The target is a bacterial DUF4242 domain-containing protein.

Target sequence: MSYFVVQRDLPGITPDQLTGAGLRAKTCAAEMSQEGQPLRWLRSYFLPEKEQTHCYFEGPNIEAVKELNQRAQIPFSSIFEVQELTPEVV

Starting nanobody, numbered sequentially along its chain: QLQLVESGGGLVQAGGSLRLSCTASGSIDFAGWFRQGPGKEREFVAYIRWRRGSTYYADSVKGRFTISRDNAKNTLYLQMNSLKSEDTAVYYCAADELRGLIGSEVWGKGTRVTVSS

Backbone model:
Amino acid sequence: MSYFVVQRDLPGITPDQLTGAGLRAKTCAAEMSQEGQPLRWLRSYFLPEKEQTHCYFEGPNIEAVKELNQRAQIPFSSIFEVQELTPEVV
Amino acid sequence: QLQLVESGGGLVQAGGSLRLSCTASGSIDFAGWFRQGPGKEREFVAYIRWRRGSTYYADSVKGRFTISRDNAKNTLYLQMNSLKSEDTAVYYCAADELRGLIGSEVWGKGTRVTVSS
């Protein structure tokens, strides 16, 4: 299991539309986990000045994270693996 | 251009039932119901993934409300049972076109539900 960041450009997106994207992500992550692809949406940050999101997932591989976004029909500009750093471990 | 028309709102006594409908003019993929009560922000009620039929509910309506669809009529439903005064709101349907991108969803104009105590 690895951590991934999904970056998205969402020009003009409203709070209601962000909520809708989250509902799609929750629904599709639950579906994929039931199918044997254990995928968790950890958190997202919305950058209002840039109209972008940075969405963090835990999953088996980058292909699973890509499949989630394709099912949910949520646009993204990049997906890459990341390592989590927290104050407790540094 | 996708258009959504809600109907079925009205005045109902607490404990009663009401069925809302939302007819779409084109193919849809994700769809749901939202509501806005007096002086409140719009809130999520129920969501359906059209083709698969997967549903998701707000905690406040679980066990009382059921979202469904009729593919032949291109219509989304919300069956509301055991209604409470807190359910008084304008109910909106929202949906995406098939393969629509996020941010392209369309909203209906709403249908008013009033639950009298």

All structures and outcomes here are computed predictions rather than measurements.

The binder's Ile102 rests against the target's Ala21, Arg24 and Ile74. Does I102L improve predicted binding? No, it is a step back. The mutant has no reliable modelled pose, so its contacts are unknown. Since leucine is just as large and similarly hydrophobic, side-chain shape probably matters here.

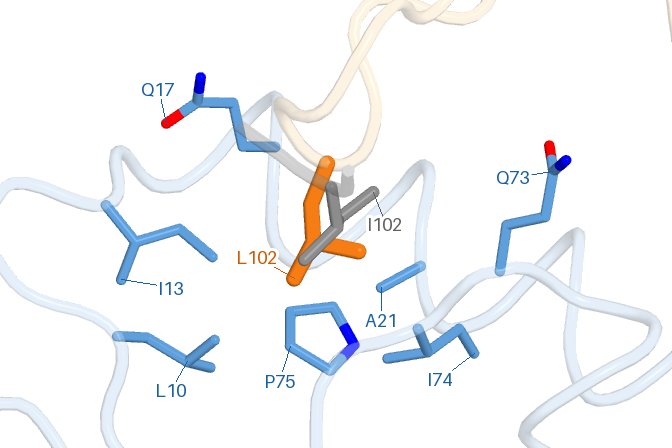
I102L, with the old side chain gray, the new one orange and target residues, including Ala21 and Ile74, blue. These views use one predicted model apiece and draw its polar contacts as dashes; the text counts only contacts that most of the models share.

The binder's Phe30 lies against the target's Arg24, Cys28 and Ala72. Is F30I predicted to strengthen or weaken binding? It is predicted to weaken it, and the binder can no longer be placed with confidence. A flat ring may cover this patch in a way that a smaller, branched chain cannot.

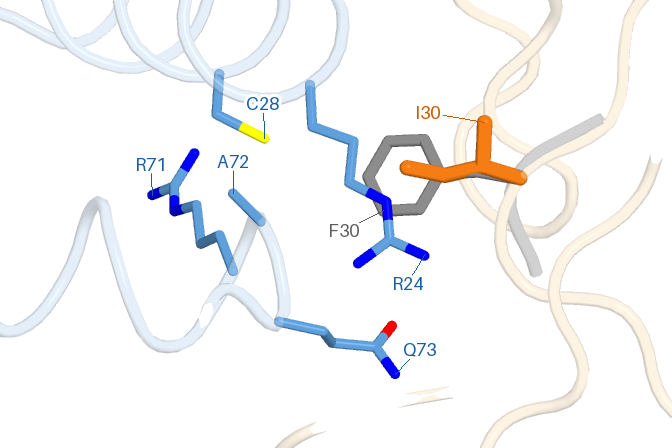
F30I laid onto the parent's pose, near target Arg24, Cys28 and Ala72.

The binder's Tyr47 touches target Leu23 and Arg24, while its Gly100 backbone hydrogen-bonds to target Gln73. Is Y47D+G100E worth pursuing? No, it is expected to bind worse, and its pose is uncertain. A charge beside leucine or the loss of glycine's flexibility could be responsible, but the two changes cannot be separated.

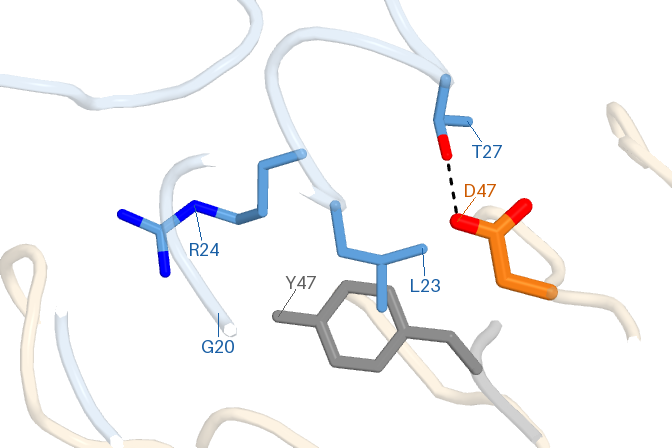
Y47D, with target Gly20, Leu23, Arg24 and Thr27.

The binder's Arg52 forms salt bridges with target Glu31 and Glu35 but sits near the target's positive Arg71, and binder Ser54 hydrogen-bonds to the same Glu31. Does R52G+S54I represent an improvement? No, predicted binding is neither better nor worse, so the parent sequence stays.

Gly52 makes no lasting contact, while Ile54 meets target Thr27, Ala30 and Glu31. The binder's Arg49 also gains contact with Thr27 and is no longer close to Arg71. The new packing may offset the lost polar bonds.

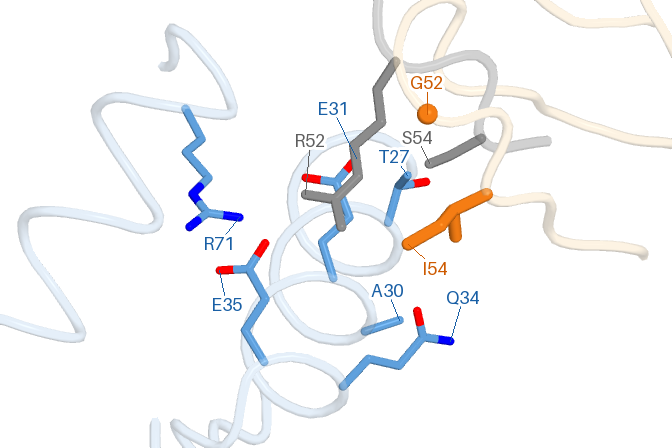
R52G+S54I, with target Thr27, Ala30, Glu31, Glu35 and Arg71.

What about R52T+L101G, which replaces that same arginine along with Leu101, a binder residue that only grazes target Arg24 and Gln73? It is predicted to strengthen binding greatly, and this mutant becomes the parent sequence.

Thr52 touches and hydrogen-bonds to target Glu31, the Gly101 backbone bonds to target Arg24, and binder Arg49 now leans on target Arg71. Threonine may ease charge repulsion, and glycine may let the loop settle closer, though neither can be credited alone.

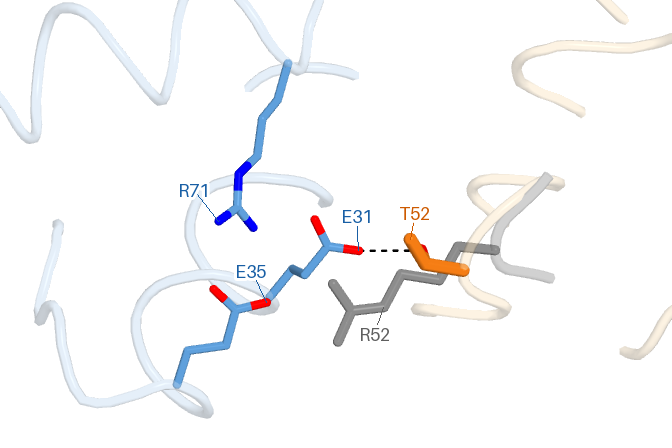
R52T, with target Glu31, Glu35 and Arg71.

The binder's Ser54 bonds to target Glu31, and its new Gly101 to target Arg24. Is S54D+G101Y worth taking further? No, predicted binding is far worse, and no dependable pose emerges. Aspartate would put one acid beside another, and tyrosine would return bulk to position 101, so either could be at fault.

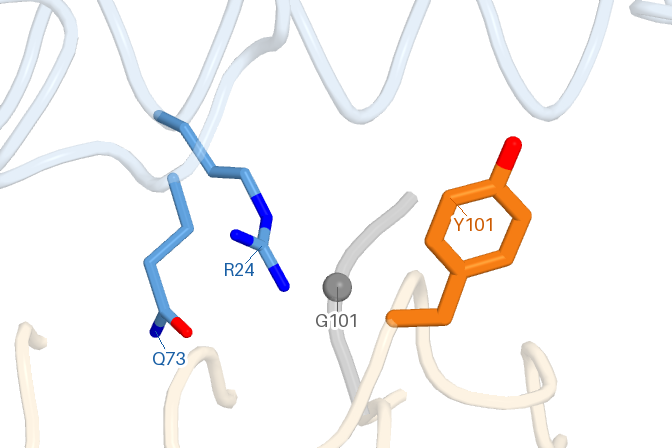
G101Y laid onto the parent's pose, near target Arg24 and Gln73.

The binder's Ser104 has no consistent contact with the target. Can S104R improve predicted binding? Yes, it does, and the change joins the parent sequence.

Arg104 has no steady partner either. Elsewhere, binder Leu98 gains contact with target Arg24 and Gln73, and the binder's Ile102 backbone bonds to Arg24. Binder Asp29 loses its hydrogen bond to Gln73, and binder Tyr47 its contact with Arg24. The benefit seems indirect, perhaps through a shift of the loop.

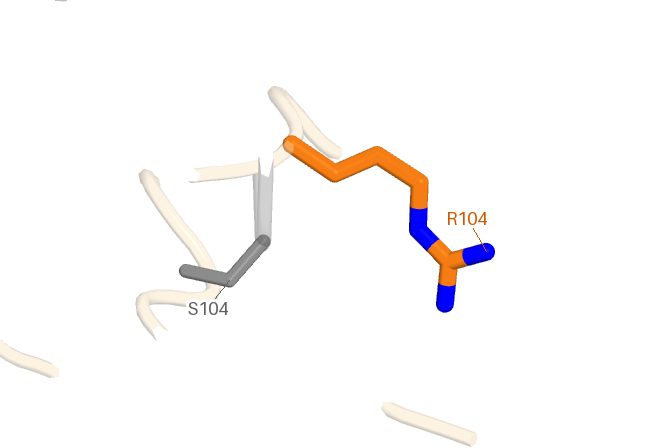
S104R, with no target residue near enough to draw.

The binder's Ile102 now sits against target Ile13, Gln17 and Pro75, with its backbone bonded to Arg24. Is I102W expected to strengthen or weaken binding? It is expected to weaken it severely.

Tryptophan spreads over the target's Arg8, Leu10, Ile13, Gln17, Leu18, Ala21, Ile74 and Pro75, but the backbone bond disappears, and binder Arg49 parts from target Arg71. The large ring probably displaces the loop: touching more does not mean fitting better.

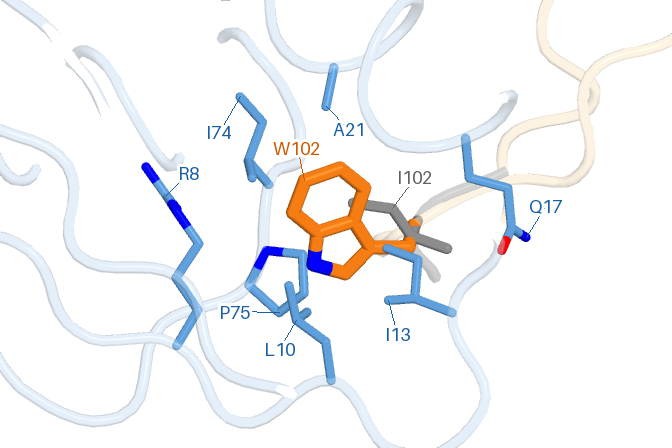
I102W among target residues including Arg8, Leu10, Ile13 and Pro75.

The binder's Tyr56 lies along target Lys26 and Thr27, and its Gly103 backbone bonds to target Gln17. Is Y56F+G103S worth pursuing? No, it is predicted to bind worse. Both new residues keep those contacts, but binder Ile102 loses its backbone bond to target Arg24. Serine may constrain the loop, though the missing tyrosine hydroxyl could also matter.

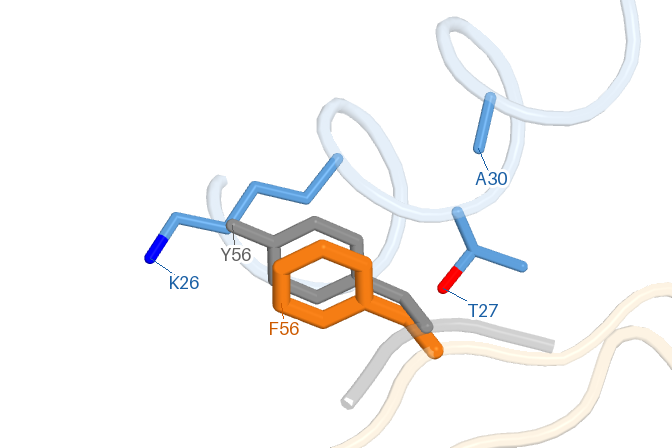
Y56F, with target Lys26, Thr27 and Ala30.

In the parent sequence, Phe30 covers target Arg24 and Cys28. Does F30E represent an improvement? No, predicted binding falls sharply, and the pose is left unresolved. Although glutamate could in principle pair with arginine, this result and F30I both suggest that the site favors a broad aromatic surface.

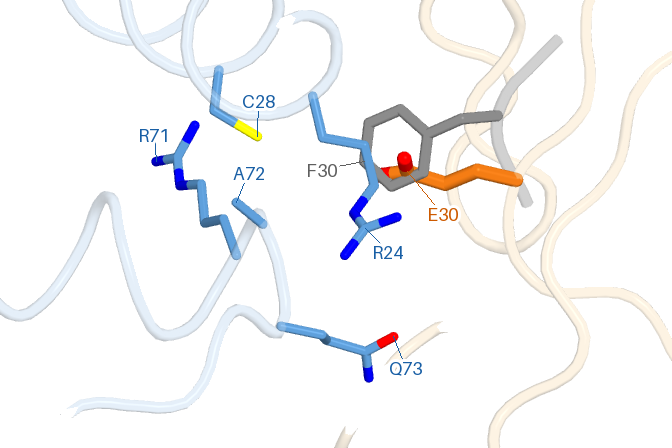
F30E, with target Arg24, Cys28, Arg71 and Ala72.

The binder's Glu105 touches target Gly20 and lies near another acid, target Asp16. Does E105L strengthen or weaken predicted binding? It strengthens it, and is carried into the parent sequence. Leu105 settles against the target helix at Asp16, Thr19 and Gly20, probably trading charge repulsion for useful packing.

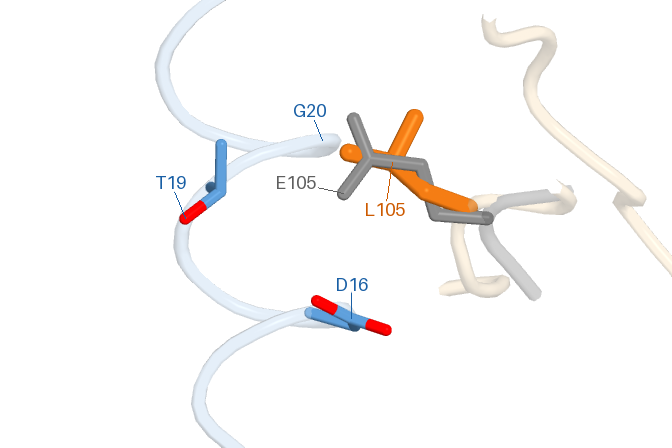
E105L, with target Asp16, Thr19 and Gly20.

The binder's Ser54 still touches and hydrogen-bonds to target Glu31. Is S54Y worth keeping? No, its modelled binding is worse.

Tyr54 contacts target Ala30, Glu31 and Gln34, bonding to Gln34 and the Ala30 backbone. Binder Tyr56 also reaches Ala30, and binder Leu105 gains a backbone bond with target Asp16. These gains do not explain the decline. Nor is the lost Glu31 bond a clear cause, since R52G+S54I loses it without a net penalty. Tyrosine may simply be too bulky.

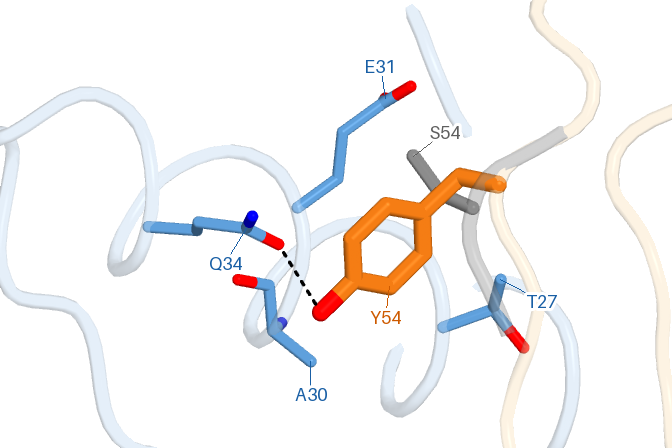
S54Y, with target Thr27, Ala30, Glu31 and Gln34.

The binder's Tyr47 meets target Leu23, while its Ile102 nestles among target Leu10, Ile13, Gln17, Ala21, Ile74 and Pro75. Does Y47N+I102K improve predicted binding? No, it is a large regression.

Asn47 hydrogen-bonds to target Thr27 and Lys102 to the backbone of target Pro11, but both positions lose their packing, and the backbone bond from position 102 to target Arg24 goes too. The new bonds seem a poor exchange for buried hydrophobic surface, though each change's share is unknown.

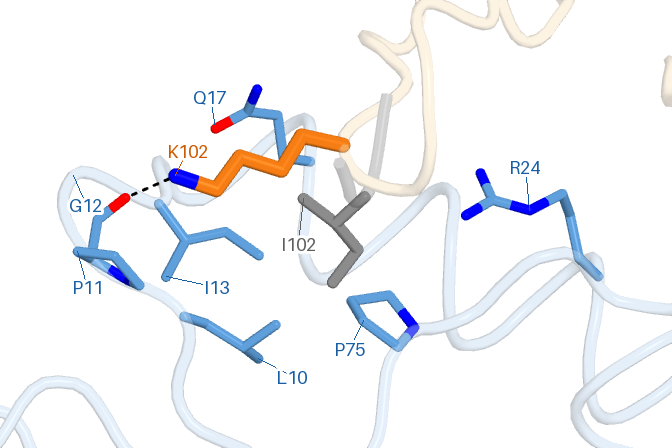
I102K near target residues including Leu10, Pro11 and Ile13.

Is Y56E+I102V predicted to strengthen or weaken binding, given that it shortens that same isoleucine and replaces the ring lying on target Lys26 and Thr27? It is predicted to weaken it.

Glu56 retains only Lys26. Val102 keeps the backbone bond to target Arg24 but no longer reaches target Leu10, Ala21 or Ile74. Reduced packing at either position may outweigh new contacts from binder Asp29 to target Gln73 and binder Trp107 to target Asp16.

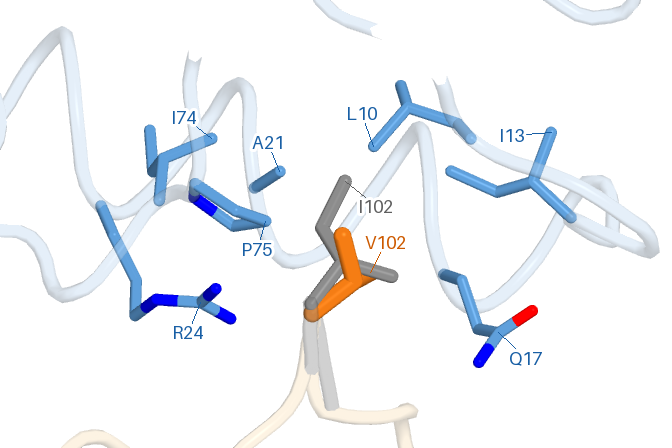
I102V, with target Leu10, Ile13, Gln17, Ala21, Ile74 and Pro75.

With the parent's Tyr56 still resting on target Lys26 and Thr27, is Y56R worth pursuing? No, it is expected to bind much worse. Arg56 touches both residues but brings a positive charge next to the lysine. Among other shifts, binder Phe34 loses target Thr19. Repulsion probably adds to the cost of removing the ring.

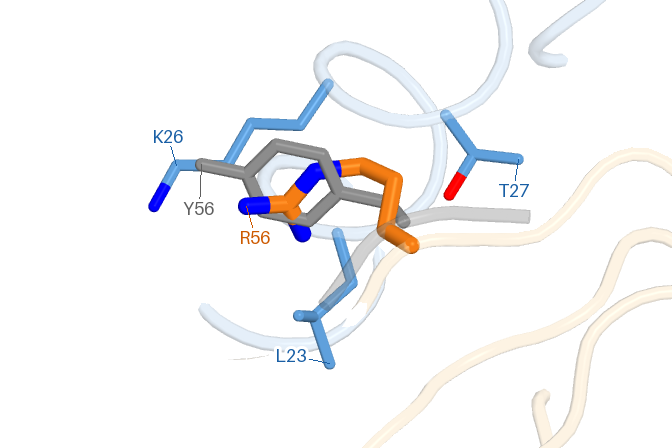
Y56R, with target Leu23, Lys26 and Thr27.

The binder's Leu98 leans on target Gln73. Does L98T represent an improvement? No, predicted binding is about the same, and the parent sequence keeps leucine. Thr98 touches target Arg24 and Gln73 and hydrogen-bonds to the latter. Binder Trp107 gains contact with target Asp16, while binder Ile102 loses target Ile74, so gains and losses may cancel.

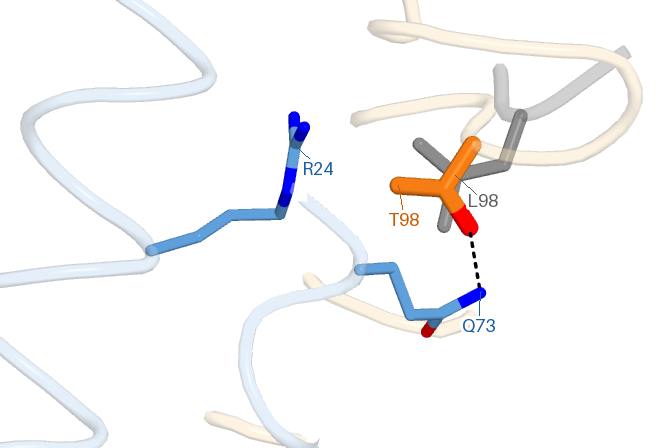
L98T, with target Arg24 and Gln73.

The binder's Tyr47 sits against target Leu23. Does Y47M strengthen or weaken predicted binding? It weakens it greatly. Met47 still touches Leu23, so the contacts do not explain the drop. A rigid aromatic ring may give support that a flexible chain cannot, which would also fit the mutants carrying aspartate or asparagine here.

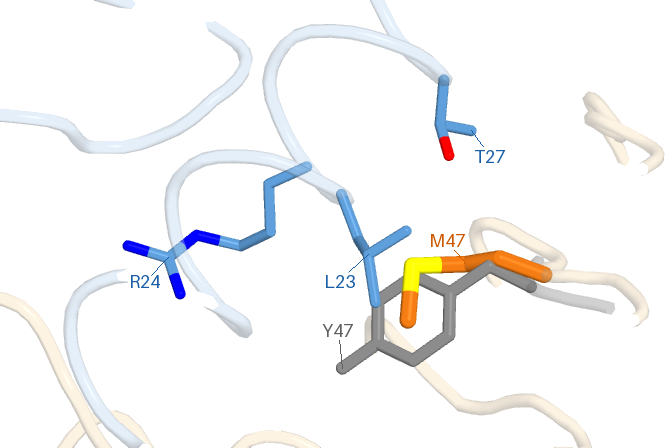
Y47M, with target Leu23, Arg24 and Thr27.

The best design in the series is R52T+L101G+S104R+E105L. It is predicted to bind far better than the starting nanobody, and its interface is modelled with confidence.

Its sequence: QLQLVESGGGLVQAGGSLRLSCTASGSIDFAGWFRQGPGKEREFVAYIRWRTGSTYYADSVKGRFTISRDNAKNTLYLQMNSLKSEDTAVYYCAADELRGGIGRLVWGKGTRVTVSS

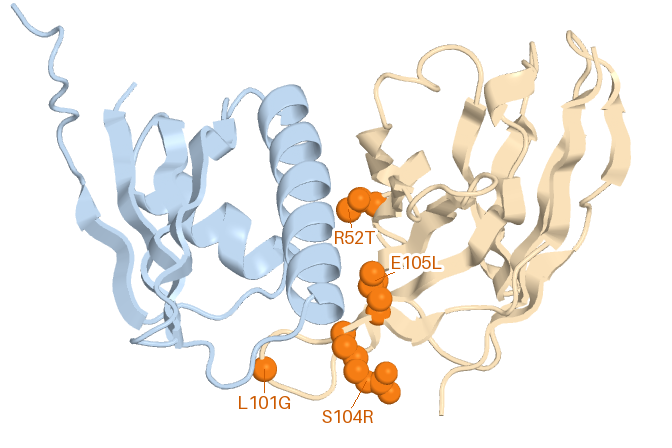
The whole final complex, with the target pale blue, the binder pale orange and side chains that differ from the start as orange spheres.

Against this target, the predictions favor closely fitted hydrophobic side chains. Binder position 102 does best with isoleucine, which fills the patch around target Leu10, Ile13, Ala21, Ile74 and Pro75 while its backbone bonds to Arg24. Even leucine does worse. The binder's aromatic residues suit the target helix, with Phe30 on Arg24 and Cys28, Phe34, Phe44 and Tyr47 around Leu23, and Tyr56 along Lys26 and Thr27.

Around these, the favored design has small polar residues, Thr52 and Ser54, facing target Glu31, and a salt bridge from its Asp96 to target Arg24. It has glycine at 100, 101 and 103, though none is tested alone, an indirectly helpful arginine at 104, and leucine at 105. Position 98 accepts leucine or threonine. The predictions argue against removing the rings at 30, 47 and 56, adding large rings at 54 or 102, and placing like charges beside the target's Asp16 or Lys26.